# Designing a nanobody against an HPt domain

The target is an HPt domain-containing protein from Mongoliitalea.

Target sequence: MPINLNIIDVLAEGDIEFKNELVTALYNSLNEFKERYILGAREHDMAAIQEIRHKVKPSLSLFEMHELTRIVYEGKAILEENGFSPEFRDHLILFRQQVDQAIAYIKPLVEA

Starting nanobody, numbered sequentially along the chain: QVQLVESGGGLVQAGGSLRLSCAASGFTVEIYGMYWYRQAPGKEREWVAAINRVDGRLEYADSVKGRFTISRDNAKNTVYLQMNSLKPEDTAVYYCYVYYGGNYWGQGTQVTVSA

All structures and binding outcomes here come from computational prediction, not measurement.

## Round 1: Tyr35His

Replacing the nanobody's Tyr35, in CDR1, with histidine brings a large predicted loss. The tyrosine rests against the target's Pro86 and Glu87 and hydrogen-bonds to its Asp90. Histidine is shorter and may be unable to do both jobs, though the variant has no reliable pose to check. The starting design remains the current lead.

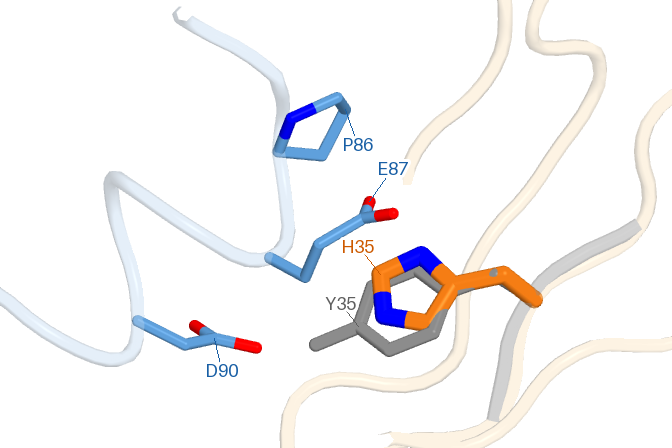
Tyr35His, overlaid on the earlier pose near Pro86, Glu87 and Asp90, with the old side chain gray, the new one orange and target residues blue. Throughout, dashed lines are the polar contacts of just the one model drawn; only those that persist from model to model count as bonds in the text.

## Round 2: Tyr99Leu

Tyr99Leu, in CDR3, is predicted to bind much more weakly. Tyr99 lies against Glu74, Ala77 and Ile78 on a target helix. Leucine is hydrophobic too, but the model cannot place this variant with confidence, which suggests that the patch needs the broad, flat face of a ring.

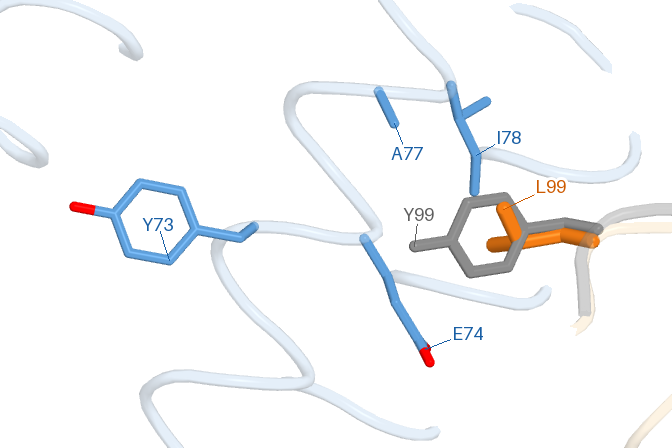
Tyr99Leu beside the target's Tyr73, Glu74, Ala77 and Ile78.

## Round 3: Glu59Asp/Tyr99Lys

Together, Glu59Asp and Tyr99Lys rank far worse than the current lead. Glu59, in CDR2, forms a salt bridge with the target's Arg89, and aspartate keeps the charge but shortens the reach. Lysine removes the ring at 99. With no dependable pose, either replacement could be responsible.

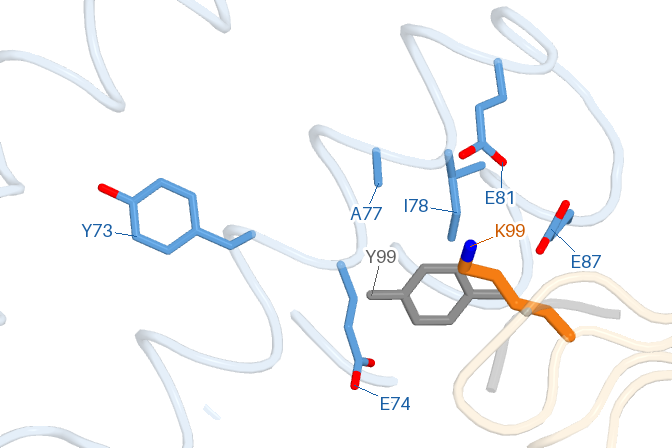
Tyr99Lys with target residues including Glu74, Ala77, Ile78 and Glu81.

## Round 4: Tyr35Asn/Arg53Ser

The pair Tyr35Asn/Arg53Ser is predicted to be strongly deleterious. Arg53, in CDR2, makes a salt bridge with the target's Glu74, touches Asp90 and Leu94, and hydrogen-bonds to Asp90 through the backbone, while sitting near the like-charged Arg70. Both new side chains are much smaller and the docking becomes uncertain. Losing Tyr35 might be enough, as in round 1.

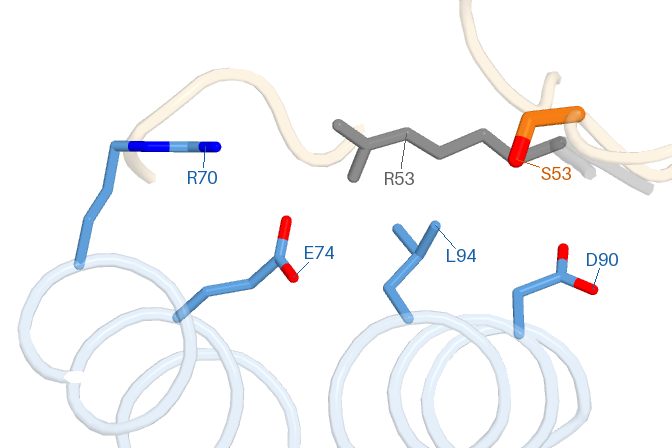
Arg53Ser, overlaid on the earlier pose near the target's Arg70, Glu74, Asp90 and Leu94.

## Round 5: Asn52Phe/Tyr99Phe

Asn52Phe/Tyr99Phe is predicted to be roughly neutral. In CDR2, Asn52 touches only the target's Asp90, whereas phenylalanine also reaches Pro86, Arg89 and Ile93, and the nanobody's Val54 gains a backbone hydrogen bond to Asp90. Phe99 keeps the tyrosine's contacts, so the hydroxyl there looks dispensable, although the two replacements could be offsetting each other. Neither is carried forward.

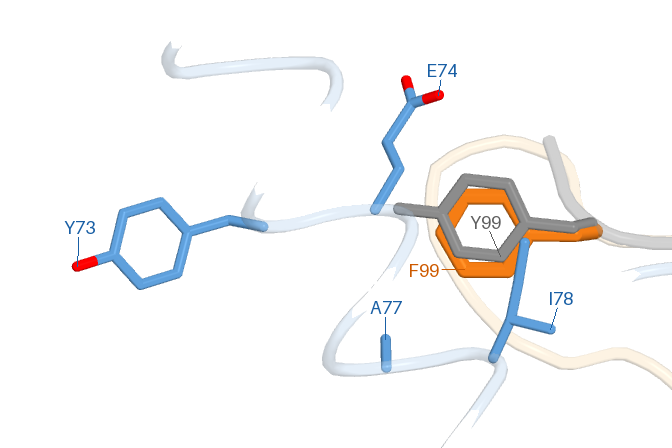
Tyr99Phe beside the target's Tyr73, Glu74, Ala77 and Ile78.

## Round 6: Tyr97Phe

In CDR3, Tyr97Phe produces a large predicted loss. Both rings sit against the target's Glu87, so the contacts do not explain the result. One possibility is that tyrosine's hydroxyl suits this polar, acidic neighborhood better than a bare ring does.

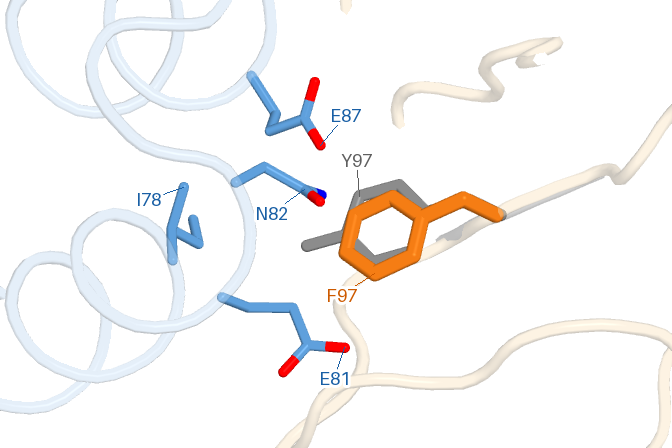
Tyr97Phe among the target's Ile78, Glu81, Asn82 and Glu87.

## Round 7: Tyr97Trp

Tyr97Trp ranks far below the current lead. Tryptophan offers a ring and a hydrogen-bond donor, but it is wider than tyrosine and holds that donor elsewhere. No convincing complex emerges, perhaps because the space beside the target's Glu87 is particular about shape as well as polarity.

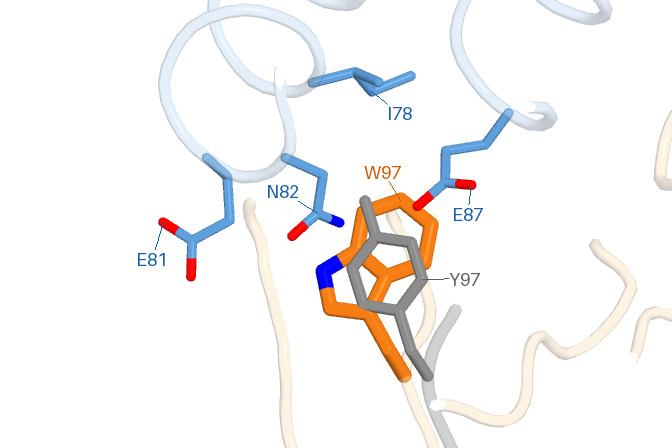
Tyr97Trp among the target's Ile78, Glu81, Asn82 and Glu87.

## Round 8: Tyr35Arg

With Tyr35Arg, the nanobody is predicted to bind far more weakly. A positive charge could in principle pair with the target's Glu87 or Asp90, yet no trustworthy pose appears. A flexible arginine is probably a poor substitute for a rigid ring that covers Pro86 while presenting a hydroxyl to Asp90.

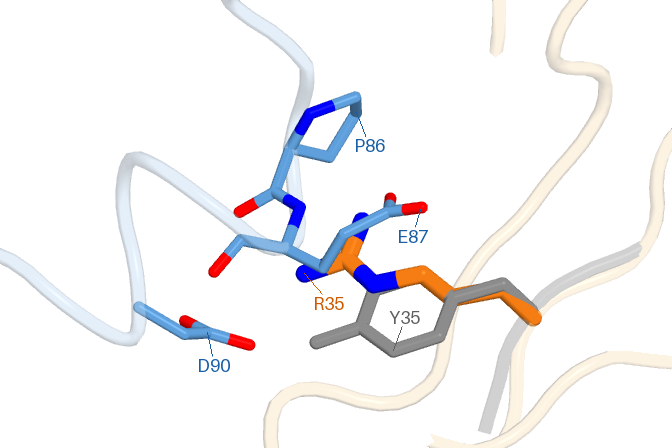
Tyr35Arg, overlaid on the earlier pose near the target's Pro86, Glu87 and Asp90.

## Round 9: Glu59Tyr/Tyr99Lys

Combining Glu59Tyr with Tyr99Lys is predicted to be highly deleterious. Tyrosine at 59 cannot form the salt bridge with the target's Arg89, and lysine again takes the ring away from Ala77 and Ile78. The binding mode is unresolved. Since round 3 also includes Lys99, neither round shows how much Glu59 matters alone.

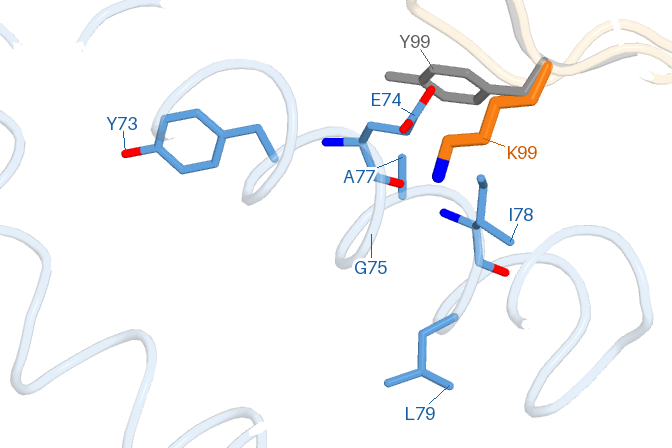
Tyr99Lys, overlaid on the earlier pose near target residues including Glu74, Ala77 and Ile78.

## Round 10: Asn103Asp

Asn103Asp, in CDR3, gives a steep predicted loss. Asn103 hydrogen-bonds to the backbone of the target's Ala77 and leans on Glu81. Aspartate has nearly the same shape, but its side chain cannot donate a hydrogen bond and would put negative charge beside a glutamate. Either could explain why the pose becomes unreliable.

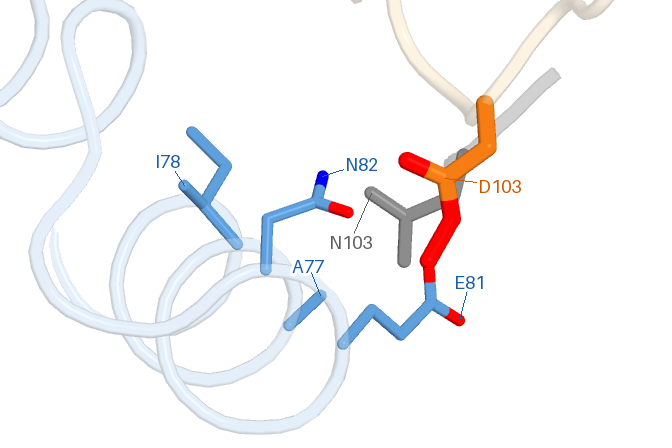
Asn103Asp next to the target's Ala77, Ile78, Glu81 and Asn82.

## Round 11: Asn52Leu/Asn103Arg

The double replacement Asn52Leu/Asn103Arg ranks much worse. Leucine puts a nonpolar side chain by the target's Asp90, while arginine complements Glu81 in charge but may be too long to reproduce the bond to Ala77. The model finds no secure placement, and the two effects cannot be separated.

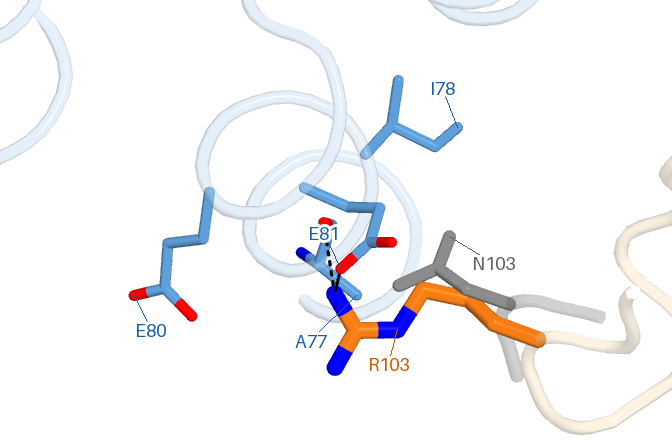
Asn103Arg next to the target's Ala77, Ile78, Glu80 and Glu81.

## Round 12: Asn52His

Asn52His is predicted to bind more tightly. Histidine keeps the contact with the target's Asp90 and extends to Pro86, and the nanobody's Val54 now touches Asp90 too. A compact, polar ring plausibly adds surface against the proline while staying compatible with the aspartate. This variant becomes the current lead.

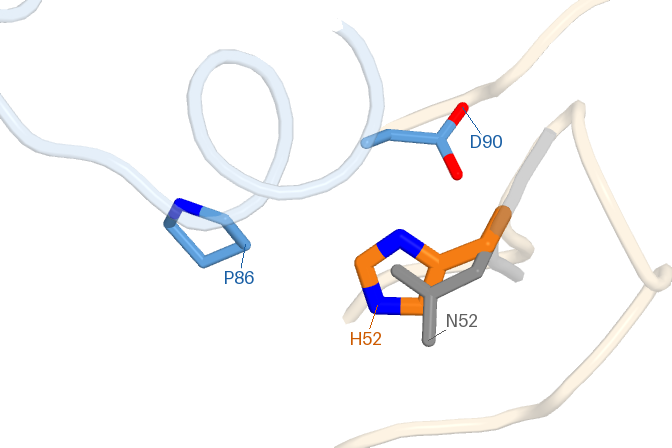
Asn52His beside the target's Pro86 and Asp90.

## Round 13: Val54Asn/Tyr97His

Against the new lead, Val54Asn/Tyr97His is a predicted loss. Val54, in CDR2, nestles against the target's Asp90, Ile93 and Leu94. Asparagine keeps Ile93 and hydrogen-bonds to the Asp90 backbone but gives up Leu94, while His97 hydrogen-bonds to Glu87.

Elsewhere on the nanobody, Tyr37 gains a hydrogen bond to Asn82 and Arg53 comes against Asp90, but Tyr35 loses touch with Pro86. The new hydrogen bonds seem not to repay the lost nonpolar packing, though neither replacement is tested alone.

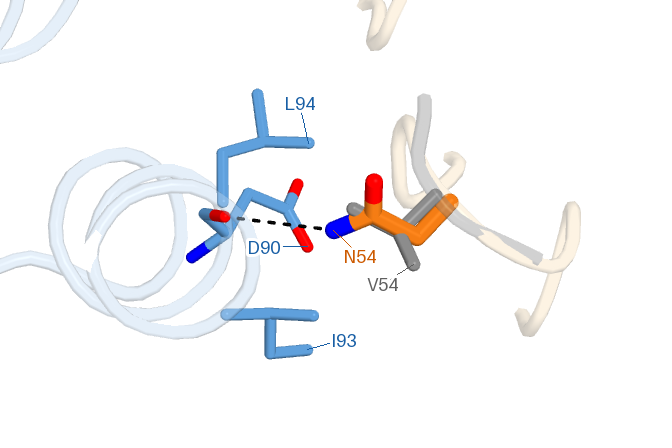
Val54Asn beside the target's Asp90, Ile93 and Leu94.

## Round 14: Asn103Gly

Asn103Gly ranks far worse than the current lead. Glycine removes the side chain that meets the target's Ala77 and Glu81, and the complex is no longer modelled with confidence. No charge is added this time, which suggests that the asparagine itself contributes, although a floppier CDR3 could also play a part.

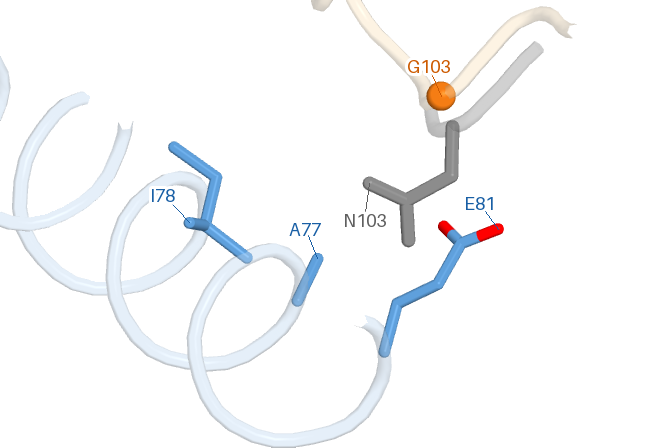
Asn103Gly next to the target's Ala77, Ile78 and Glu81.

## Round 15: Tyr97Ser/Tyr99Asn

A large predicted loss follows Tyr97Ser/Tyr99Asn. Small polar groups replace the CDR3 rings that cover the target's Glu87 and the patch from Glu74 to Ile78. The pose is uncertain, consistent with both sites needing aromatic bulk, but their shares of the loss are unknown.

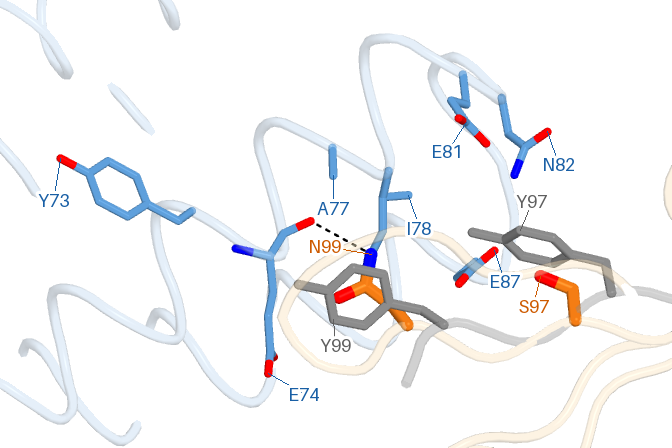
Tyr97Ser and Tyr99Asn with target residues including Glu74, Ala77, Ile78 and Glu87.

## Round 16: Val54Leu/Asn103Asp

Val54Leu/Asn103Asp is predicted to bind much more weakly, and yields no reliable complex. Leucine keeps position 54 hydrophobic beside the target's Ile93 and Leu94, with added bulk. Asp103 alone gave a large predicted loss in round 10, so this result says little about the leucine.

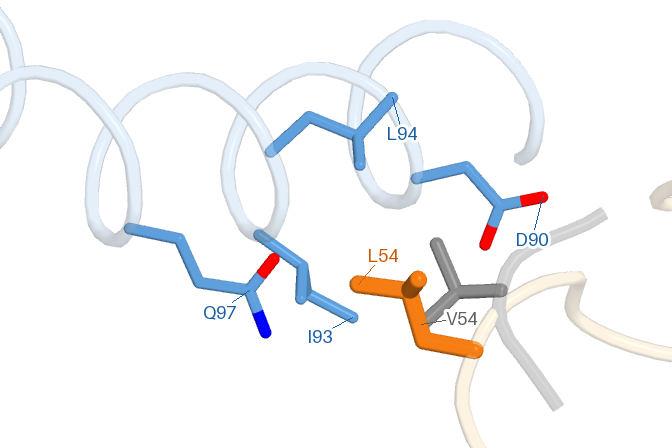
Val54Leu beside the target's Asp90, Ile93, Leu94 and Gln97.

## Round 17: Tyr32Ala/Arg53Lys

Tyr32Ala/Arg53Lys is predicted to be beneficial. Position 32, in CDR1, makes no consistent contact with the target as either residue. Lys53 keeps the backbone hydrogen bond to the target's Asp90 but lacks arginine's salt bridge with Glu74. The contacts do not account for the gain, and neither replacement can be credited alone. Both join His52 in the current lead.

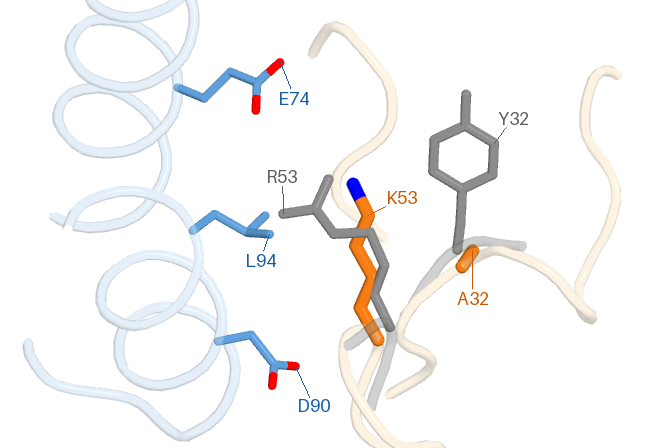
Arg53Lys and Tyr32Ala, shown with the target's Glu74, Asp90 and Leu94.

## Round 18: Ala50Arg/Lys53His

Ala50Arg/Lys53His ranks far below the current lead, which stays unchanged. Ala50, in CDR2, only grazes the target's Pro86, and a long, charged arginine may crowd that spot. Histidine at 53 could in principle keep the backbone bond to Asp90, but it is shorter and usually uncharged. Without a credible pose, the cause remains open.

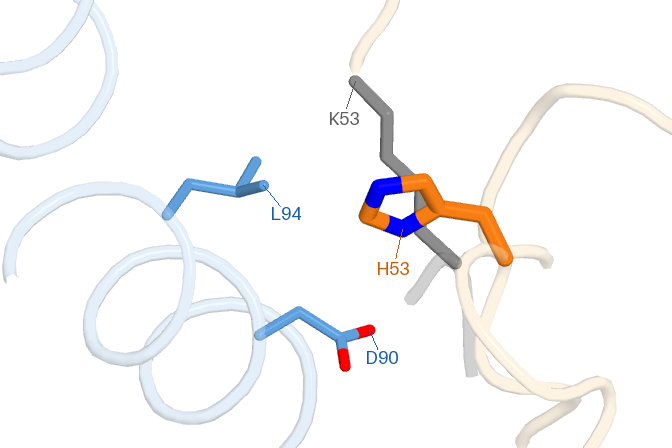
Lys53His, overlaid on the earlier pose near the target's Asp90 and Leu94.

## The final design

The best design overall carries Tyr32Ala/Asn52His/Arg53Lys. It ranks far better than the starting nanobody, and its interface is predicted with confidence.

Final sequence: QVQLVESGGGLVQAGGSLRLSCAASGFTVEIAGMYWYRQAPGKEREWVAAIHKVDGRLEYADSVKGRFTISRDNAKNTVYLQMNSLKPEDTAVYYCYVYYGGNYWGQGTQVTVSA

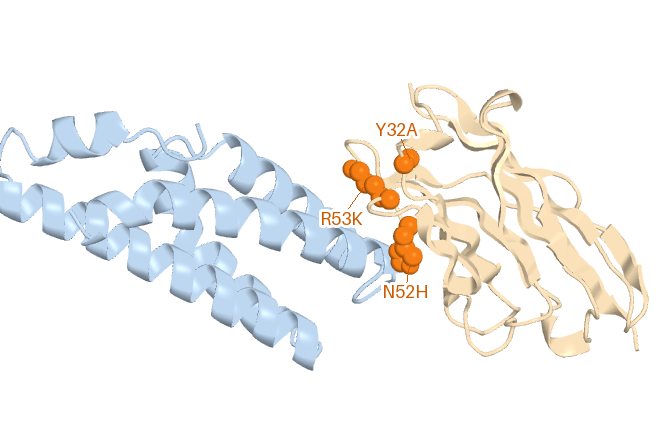
The final complex, with the target pale blue, the nanobody pale orange and the side chains that differ from the start as orange spheres.

## What this target wants from a binder

The predictions favor rings with polar groups around the target's Pro86, Glu87 and Asp90. On the nanobody, that means tyrosines at 35 and 97, where every replacement tried ranks worse, and histidine at 52, which also hydrogen-bonds to Asp90 in the final model. Histidine at 52 is the only single replacement with a predicted gain.

Along the target's stretch from Glu74 to Glu81, the models favor an aromatic ring at nanobody position 99, apparently with or without a hydroxyl, and asparagine at 103 to bond with the Ala77 backbone.

Support for other positions is less direct. The best design keeps hydrophobic Val54 against the target's Ile93 and Leu94, Glu59 paired with Arg89, and a small alanine at 50. Lys53, favored together with Ala32, holds Asp90 through the backbone, and the salt bridge to Glu74 appears dispensable. The framework's Tyr37, Trp47 and Trp105 contact the target between Glu81 and Glu87, but were never varied.

The predictions argue against removing the rings at 35, 97 and 99, making even conservative changes at 97, and putting aspartate or glycine at 103. Although the site is acidic, they give no support to adding positive charge at the expense of a well-fitting side chain.